The target is a bacterial BrnT family toxin.

Target sequence: MVRTHFDWDDGNWPKCGKHGVSPEEIEYALVNEPLIAPDQRHSADEERLIAIGHNAEGRAMFVAITYRRKGNVEVIRPISARYMHAKELKRYAPYSSRT

Starting nanobody, numbered sequentially along its chain: QVQLVESGGGLVQPGGSLRLSCAASGFTISTYSMGWYRQAPGKQRELVARFYSERLTQYADSVKGRFTISGDNAKNTVYLQMNSLKPEDTAVYYCNAYSFDSYDPGRFEDYWGQGTQVTVSS

Predicted complex (target, then binder):
């Protein structure tokens, strides 16, 4: 991940945090080696990606994101976030670079 | 039917170079995150590089500056250019593809190749 700028406005916050994940947790997960892939379910106007990462306490999160352009830089726009369930996590384990 | 086929492995002296190829069929590589993992005998499989467009590229610290992942959409093929090879790079290298399902991330699709052996020895 080469970009660390985030796009937060009334269009995505507090909506993005409705499941109890804070902006600080989301940002931490997105800059600390998240697993990112295209979302196969979403094919609207704007490309949507899914990031799986962890907060500073090691709790796994599923974060939907898109990229937006602000001036000459691309920024990460979080769309929604939630903690992951234990049964979801075992599918993720082979891809994790963390223990 | 989805298939990933690695090629380009072999025996090379320290300091040498190899280029691995991963030819994909049954899906379009531009719609997946593509990656290379490696596993040495007695060790866990570890990430080498991941790639989803030039925007999202990640390398293991041990290979940064030496290895480069790239994709060729016209050939539906992902490459790993391996330069300045060291004996500790010796492993089976696996190509991987995955994408996520926003409805159920625990049921995402992933695919693995059979692997290609890379041996770095004098």
């Amino acid at each position: 991940m080469v970009r660390t700028h985030f796009d937060w406005d009334d269009g995505n916050w507090p909506k993005c945090g409705k499941h109890g994940v804070s902006p600080e947790e989301i940002e931490y997960a997105l800059v600390n080696e998240p697993l990112i892939a295209p979302d196969q379910r979403h094919s609207a106007d704007e490309e949507r990606l899914i990031a799986i990462g962890h907060n500073a306490e090691g709790r796994a999160m599923f974060v939907a994101i898109t990229y937006r352009r602000k001036g000459n830089v691309e920024v990460i726009r979080p769309i929604s976030a939630r903690y992951m369930h234990a049964k979801e996590l075992k599918r993720y384990a082979p891809y994790s670079s963390r223990t | 039917q989805v298939q990933l086929v690695e090629s380009g492995g072999g025996l090379v002296q320290p300091g040498g170079s190899l280029r691995l190829s991963c030819a994909a069929s049954g899906f379009t590589i531009s719609t997946y995150s593509m990656g290379w993992y490696r596993q040495a005998p007695g060790k866990q499989r570890e990430l080498v590089a991941r790639f989803y467009s030039e925007r999202l590229t990640q390398y293991a610290d041990s290979v940064k500056g030496r290895f480069t992942i790239s994709g060729d959409n016209a050939k539906n093929t992902v490459y790993l250019q391996m330069n300045s090879l060291k004996p500790e790079d010796t492993a089976v290298y696996y190509c991987n593809a995955y994408s996520f399902d926003s409805y159920d991330p625990g049921r995402f699709e992933d695919y693995w190749g059979q692997g290609t052996q890379v041996t770095v020895s004098s």

All structures and binding outcomes here are predictions, with no affinity measurements behind them.

Would Y to L at position 98 be a step backward for this binder?

Result: No, a predicted step forward, and it becomes the running best. Like tyrosine, this CDR3 leucine rests against target L35, A37 and Y95. A smaller nonpolar side chain may fit there more easily, and binder D104 gains a salt bridge to target R82.

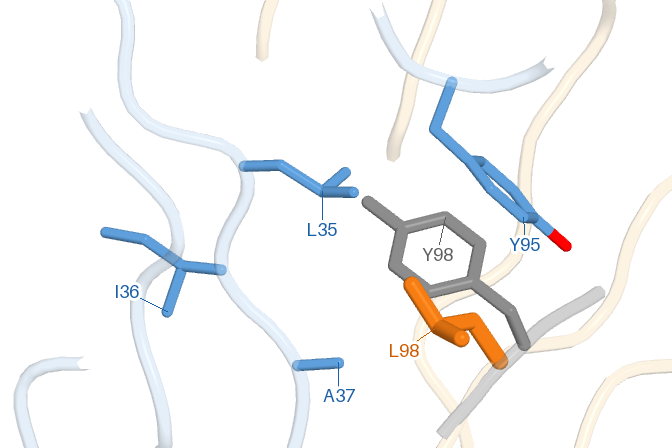
Y to L at 98 beside target L35, A37 and Y95, with the old side chain gray, the new orange and the target blue. Here and below, any dashes link polar atoms that lie close in one sampled model; the discussion ignores those that don't recur across predictions.

Do Q to E at position 58 and E to Y at position 109 strengthen or weaken the complex?

Result: They strengthen it in the prediction, and both carry forward. CDR2 position 58 loses its hydrogen bond to the backbone of target P34, while CDR3 position 109, previously without a steady partner, now meets target Q40. That contact may help, but neither mutation is tested alone.

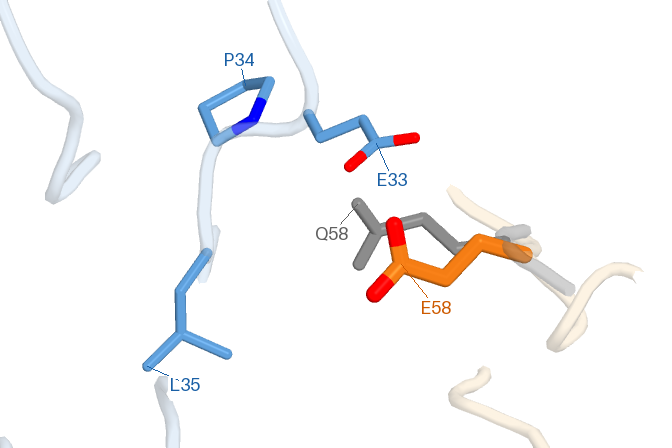
Q to E at 58, near target E33, P34 and L35.

How does L to Y at position 98 change affinity for the target?

Result: It probably lowers it greatly. The restored tyrosine hydrogen-bonds to the backbone of target I36 but no longer reaches target Y95. The binder shifts, and its framework Y37 also leaves target Y95, suggesting that the ring is too bulky here.

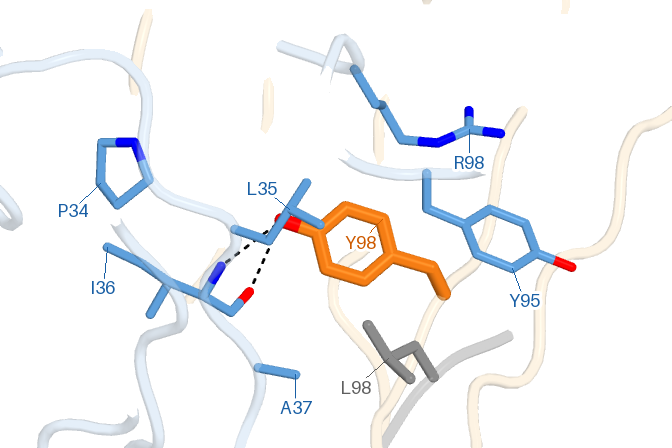
L to Y at 98, among target L35, I36, A37, Y95 and R98.

Would a candidate with D to R at position 101 and Y to F at position 103 be preferred over the running best?

Result: No, the running best is predicted to bind better. Both CDR3 residues originally touch target R41, the aspartate through a salt bridge. Arginine cannot replace that pairing, and phenylalanine moves toward target I50 and F62. The new greasy contacts apparently fail to compensate.

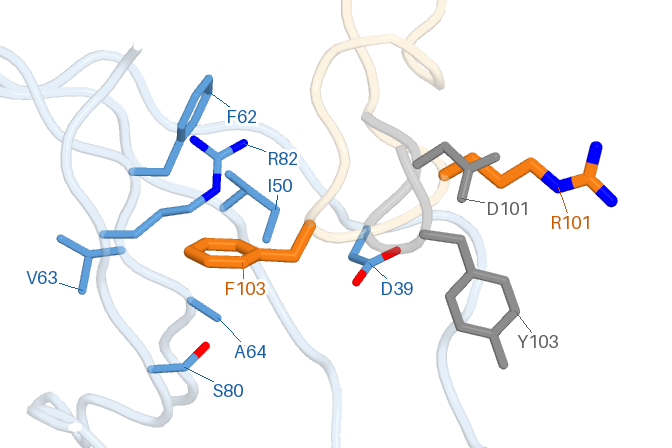
D to R at 101 and Y to F at 103 near target D39, I50 and F62, with the old binder laid onto the new pose.

Could S to W at position 102 and F to Y at position 108 weaken the interaction?

Result: Yes, they likely weaken it severely. Tryptophan abandons the serine's hydrogen bonds with target D39 and lies against target I50 and F62. Tyrosine at 108 loses target I52, F62 and Y92, and binder D110 loses its salt bridge to target R91. Either mutation could be responsible.

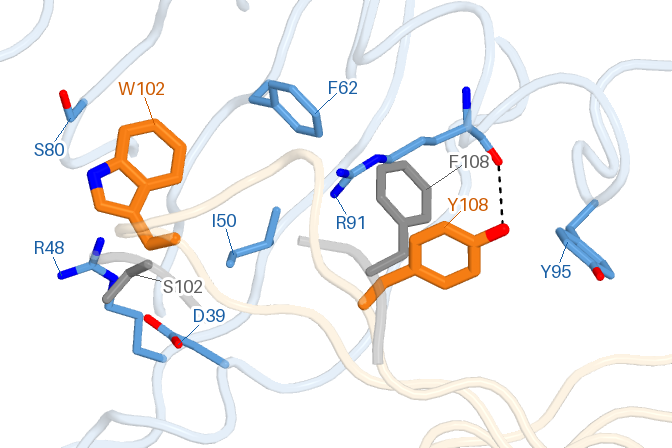
S to W at 102 and F to Y at 108, with target D39, I50, F62, R91 and Y95.

Would Y to F at position 32 and P to R at position 105 be a step backward?

Result: Yes, predicted binding worsens sharply. CDR1 position 32 only grazes the target either way. In CDR3, proline's contact with target F62 gives way to an arginine near target R91. Despite a backbone hydrogen bond between them, their like charges may repel, though the paired mutations leave the cause uncertain.

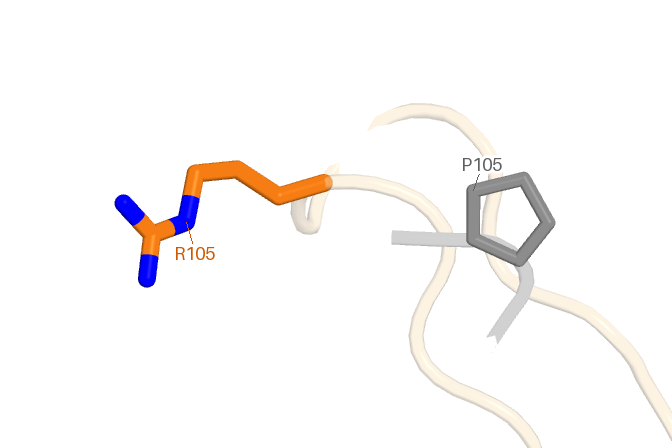
P to R at 105, with the old binder laid onto the new pose and no target residue close enough to draw.

Does F to H at position 108 strengthen or weaken the complex?

Result: It weakens the modelled complex greatly. Histidine stays against target R91, Y92 and Y95 but loses target I52 and F62, along with the hydrogen bond to R91. A smaller, more polar ring seems a poor match for this largely hydrophobic patch.

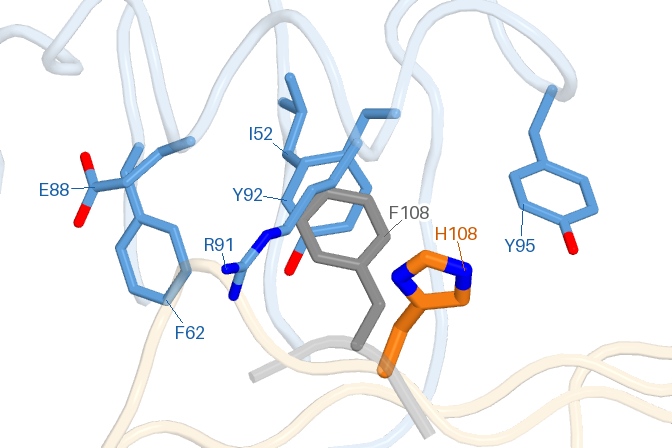
F to H at 108, among target I52, F62, R91, Y92 and Y95.

How do L to Y at position 98 and Y to F at position 103 change affinity?

Result: They probably lower it greatly. Phenylalanine at 103 keeps the contact with target R41, while tyrosine at 98 again trades target Y95 for I36. Since that tyrosine is very costly alone, it could account for the loss.

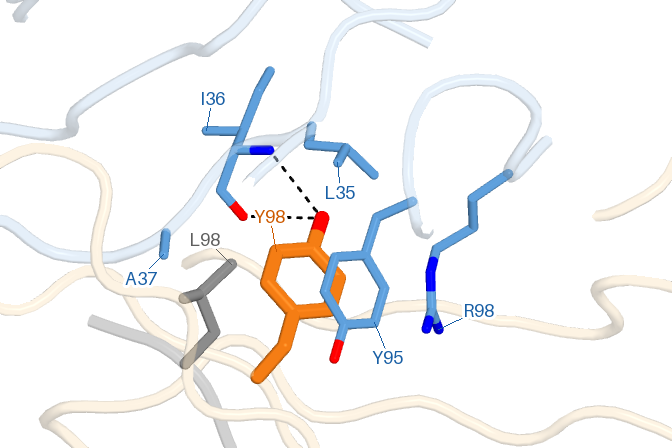
L to Y at 98, with target L35, I36, A37, Y95 and R98.

Would the candidate with S to H at position 102 be preferred over the running best?

Result: No, the running best is expected to bind better. Histidine keeps a side-chain hydrogen bond to target D39 and reaches target R41, but the backbone hydrogen bond disappears. The larger residue may keep the loop from settling against D39.

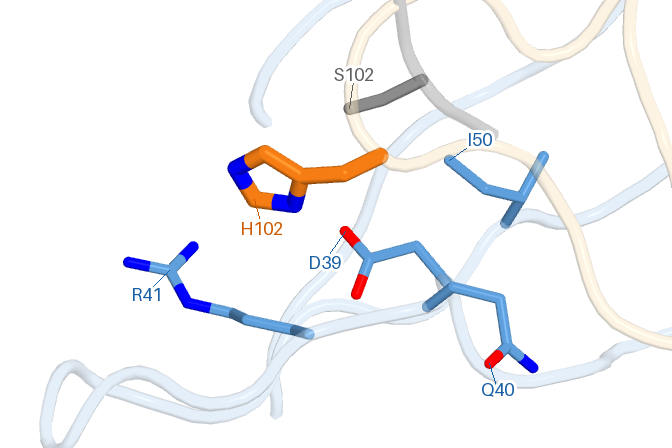
S to H at 102, beside target D39, Q40 and R41.

Could S to N at position 102 weaken the interaction?

Result: Yes, it likely weakens it substantially. Asparagine keeps the backbone hydrogen bond to target D39 but loses the side-chain one. Of the residues tried here, only serine makes both, plausibly because its hydroxyl sits so close to the backbone.

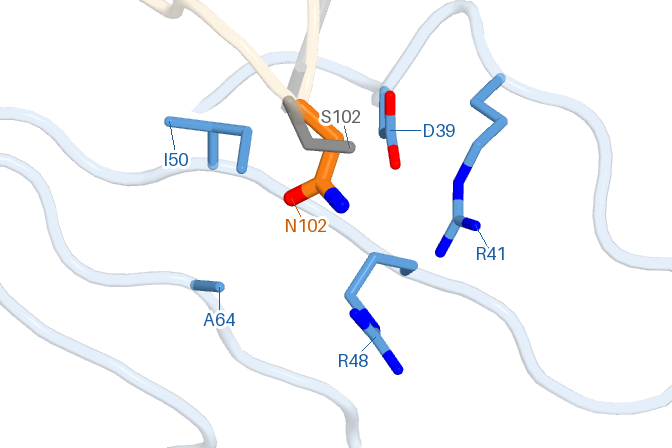
S to N at 102, near target D39, R41 and I50.

Would Y to F at position 32, on its own, be a step backward?

Result: Yes, predicted binding worsens markedly. Both rings merely brush target P38 and Q40, so local contacts do not explain the loss. Elsewhere, binder Y37 and N96 let go of target Y95, hinting at an indirect role for the hydroxyl.

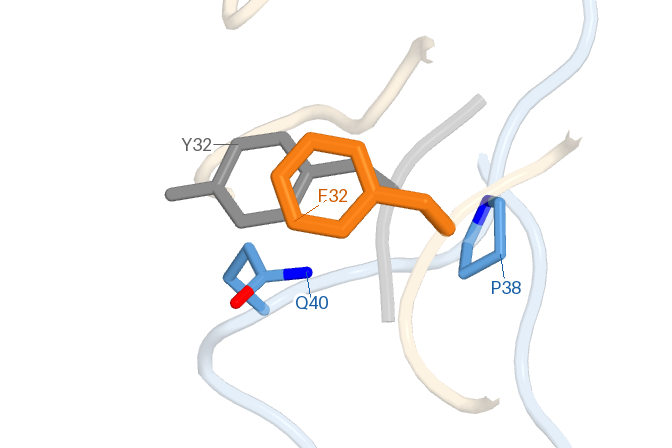
Y to F at 32, near target P38 and Q40.

Do Y to R at position 52 and S to D at position 99 strengthen or weaken the complex?

Result: They weaken it greatly in the prediction, leaving no reliable binding arrangement. The CDR2 tyrosine had covered target P38 and L49, and the CDR3 serine had hydrogen-bonded to target Q40. Charges may suit these sites poorly, but the new contacts cannot be trusted.

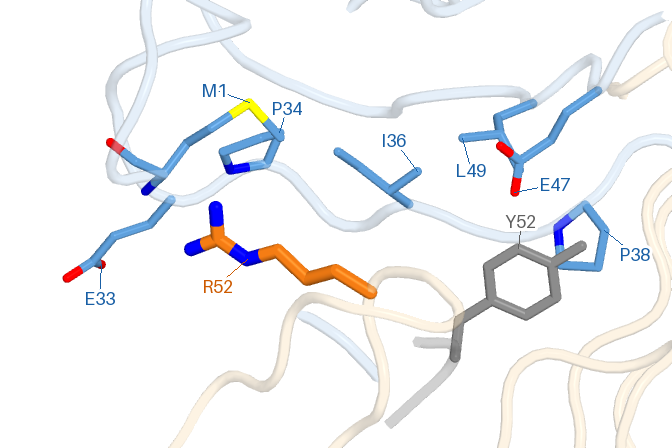
Y to R at 52 near target P38, E47 and L49, with the candidate laid onto the earlier design's pose.

How do L to F at position 98 and G to P at position 106 change affinity?

Result: They probably lower it greatly, and the binder's placement becomes uncertain. Phenylalanine brings a ring back to the leucine's site by target L35, A37 and Y95. Proline restricts CDR3 where glycine hardly met the target. Crowding or stiffening could be at fault.

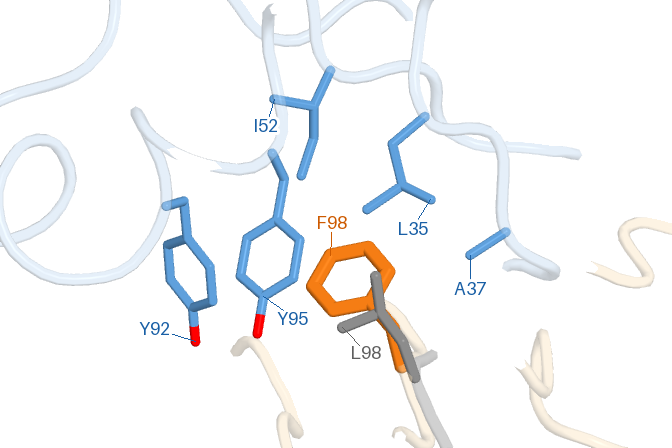
L to F at 98, with target L35, A37 and Y95.

Would the candidate with Y to K at position 52 be preferred over the running best?

Result: No, the running best is predicted to bind better. Lysine leaves target P38 and L49, instead touching target I36 and hydrogen-bonding to the backbone of target P34. A flexible, charged chain seems a poor substitute for the ring's broad face.

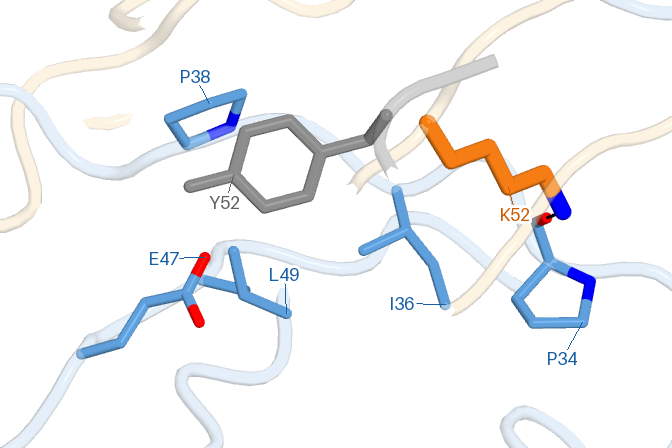
Y to K at 52, among target P34, I36, P38 and L49.

Could F to Y at position 108, on its own, weaken the interaction?

Result: Yes, it likely weakens it severely. The binder shifts, and of phenylalanine's partners the tyrosine retains only target Y92. The patch around target I52 and F62 appears to have no place for an added hydroxyl.

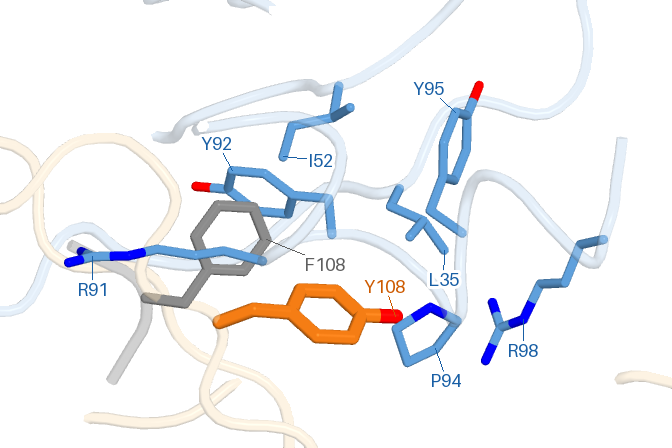
F to Y at 108, with target I52, R91, Y92 and Y95.

Would Y to F at position 52 and D to S at position 110 be a step backward?

Result: Yes, predicted binding worsens. Phenylalanine still covers target P38 and L49, and the CDR3 serine still hydrogen-bonds to target Y95. The aspartate's salt bridge to target R91 is gone, however, a plausible cause that this pair cannot isolate.

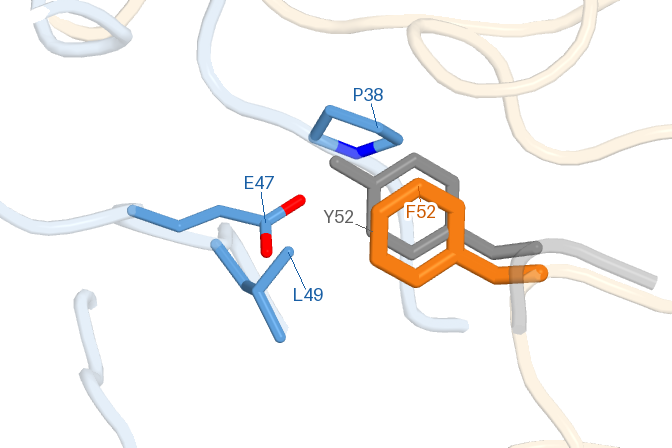
Y to F at 52, beside target P38, E47 and L49.

Do F to T at position 100 and P to I at position 105 strengthen or weaken the complex?

Result: They weaken the modelled complex greatly. Threonine preserves CDR3's backbone pairing with target P38 and Q40 but loses target A37 and I52. Isoleucine keeps target F62, while binder F108 slips off target R91 and Y95. Lost hydrophobic bulk, a reshaped loop or both may matter.

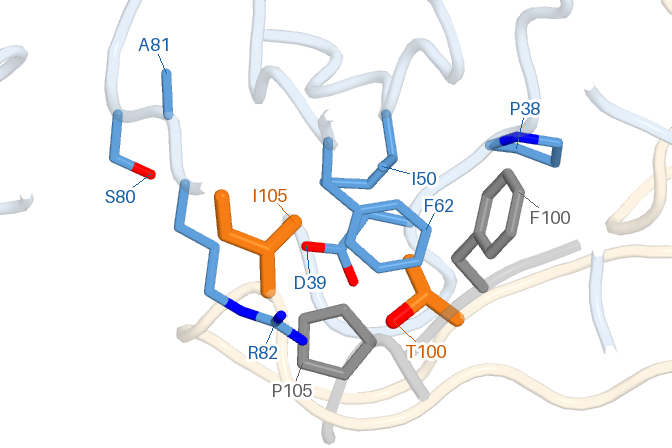
F to T at 100 and P to I at 105, with target P38, I50, F62 and R82.

How do S to T at position 53 and R to L at position 55 change affinity?

Result: They probably raise it, and this candidate becomes the running best. CDR2 position 53 has no lasting target contact either way. Position 55 gives up salt bridges to target E47 and E74, instead lying against target R69 and forming a backbone hydrogen bond with it. Binder E58 also gains a salt bridge to target R98. Exposed salt bridges can be worth little, which may make this trade favorable, though neither mutation earns sole credit.

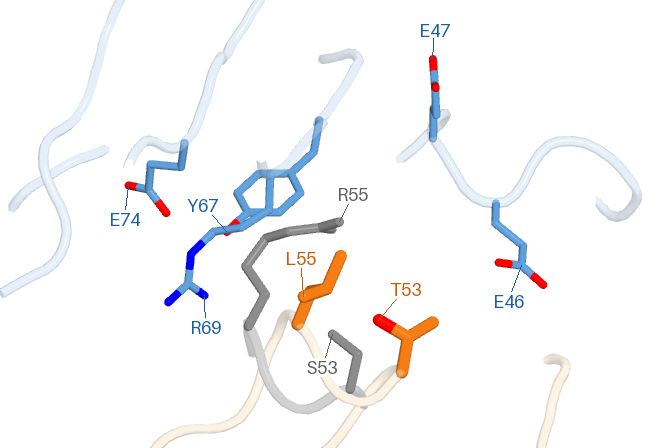
S to T at 53 and R to L at 55, near target E47, Y67, R69 and E74.

Would a candidate with E to Q at position 58 and F to L at position 108 be preferred over the running best?

Result: No, the running best is predicted to bind far better. Neutral glutamine loses the salt bridge to target R98. Leucine keeps target Y92 and Y95 but loses I52, F62 and R91, suggesting that greasiness alone is not enough at 108. Both losses may contribute.

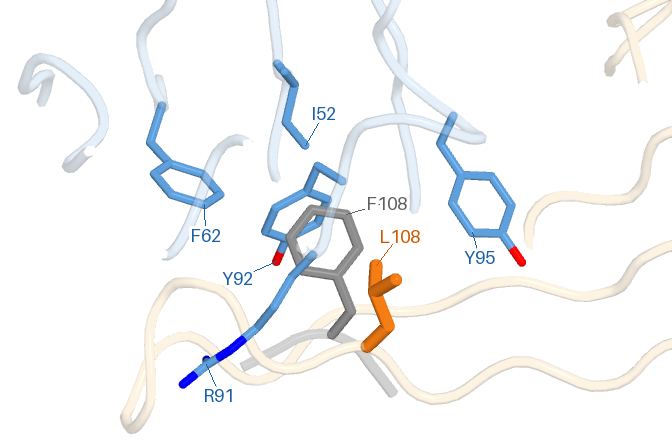
F to L at 108, among target I52, F62, R91, Y92 and Y95.

The best design overall carries T53, L55, E58, L98 and Y109. It has a confidently modelled interface and is predicted to bind far better than the starting nanobody.

Final sequence: QVQLVESGGGLVQPGGSLRLSCAASGFTISTYSMGWYRQAPGKQRELVARFYTELLTEYADSVKGRFTISGDNAKNTVYLQMNSLKPEDTAVYYCNALSFDSYDPGRFYDYWGQGTQVTVSS

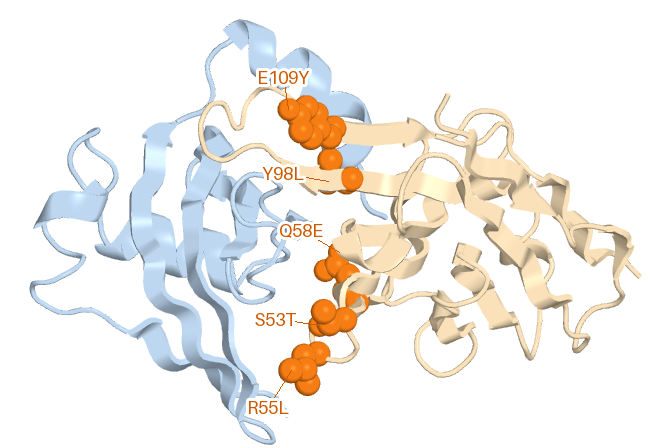
The final complex, with the target pale blue, the binder pale orange and side chains that differ from the start as orange spheres.

The predictions favor an interface carried largely by CDR3, with closely fitted hydrophobic side chains: leucine at binder 98 against target L35, A37 and Y95, and phenylalanine at 108 among target I52, F62 and Y92. Binder F100 adds contact with target I50 and I52 while its backbone pairs with the target's, and binder Y52 covers target P38 and L49.

Around these, the predictions favor a small serine at binder 102 for target D39, and acidic residues at binder 58, 101 and 110 facing target R98, R41 and R91. The acids, like binder T53, L55, F100, P105 and Y109, are supported only by combined mutations.

The modelled outcomes argue against rings at binder 98, polar or smaller replacements at 108, larger residues at 102, positive charge at 52, and removing the hydroxyl of binder Y32, however slight that residue's contact with the target.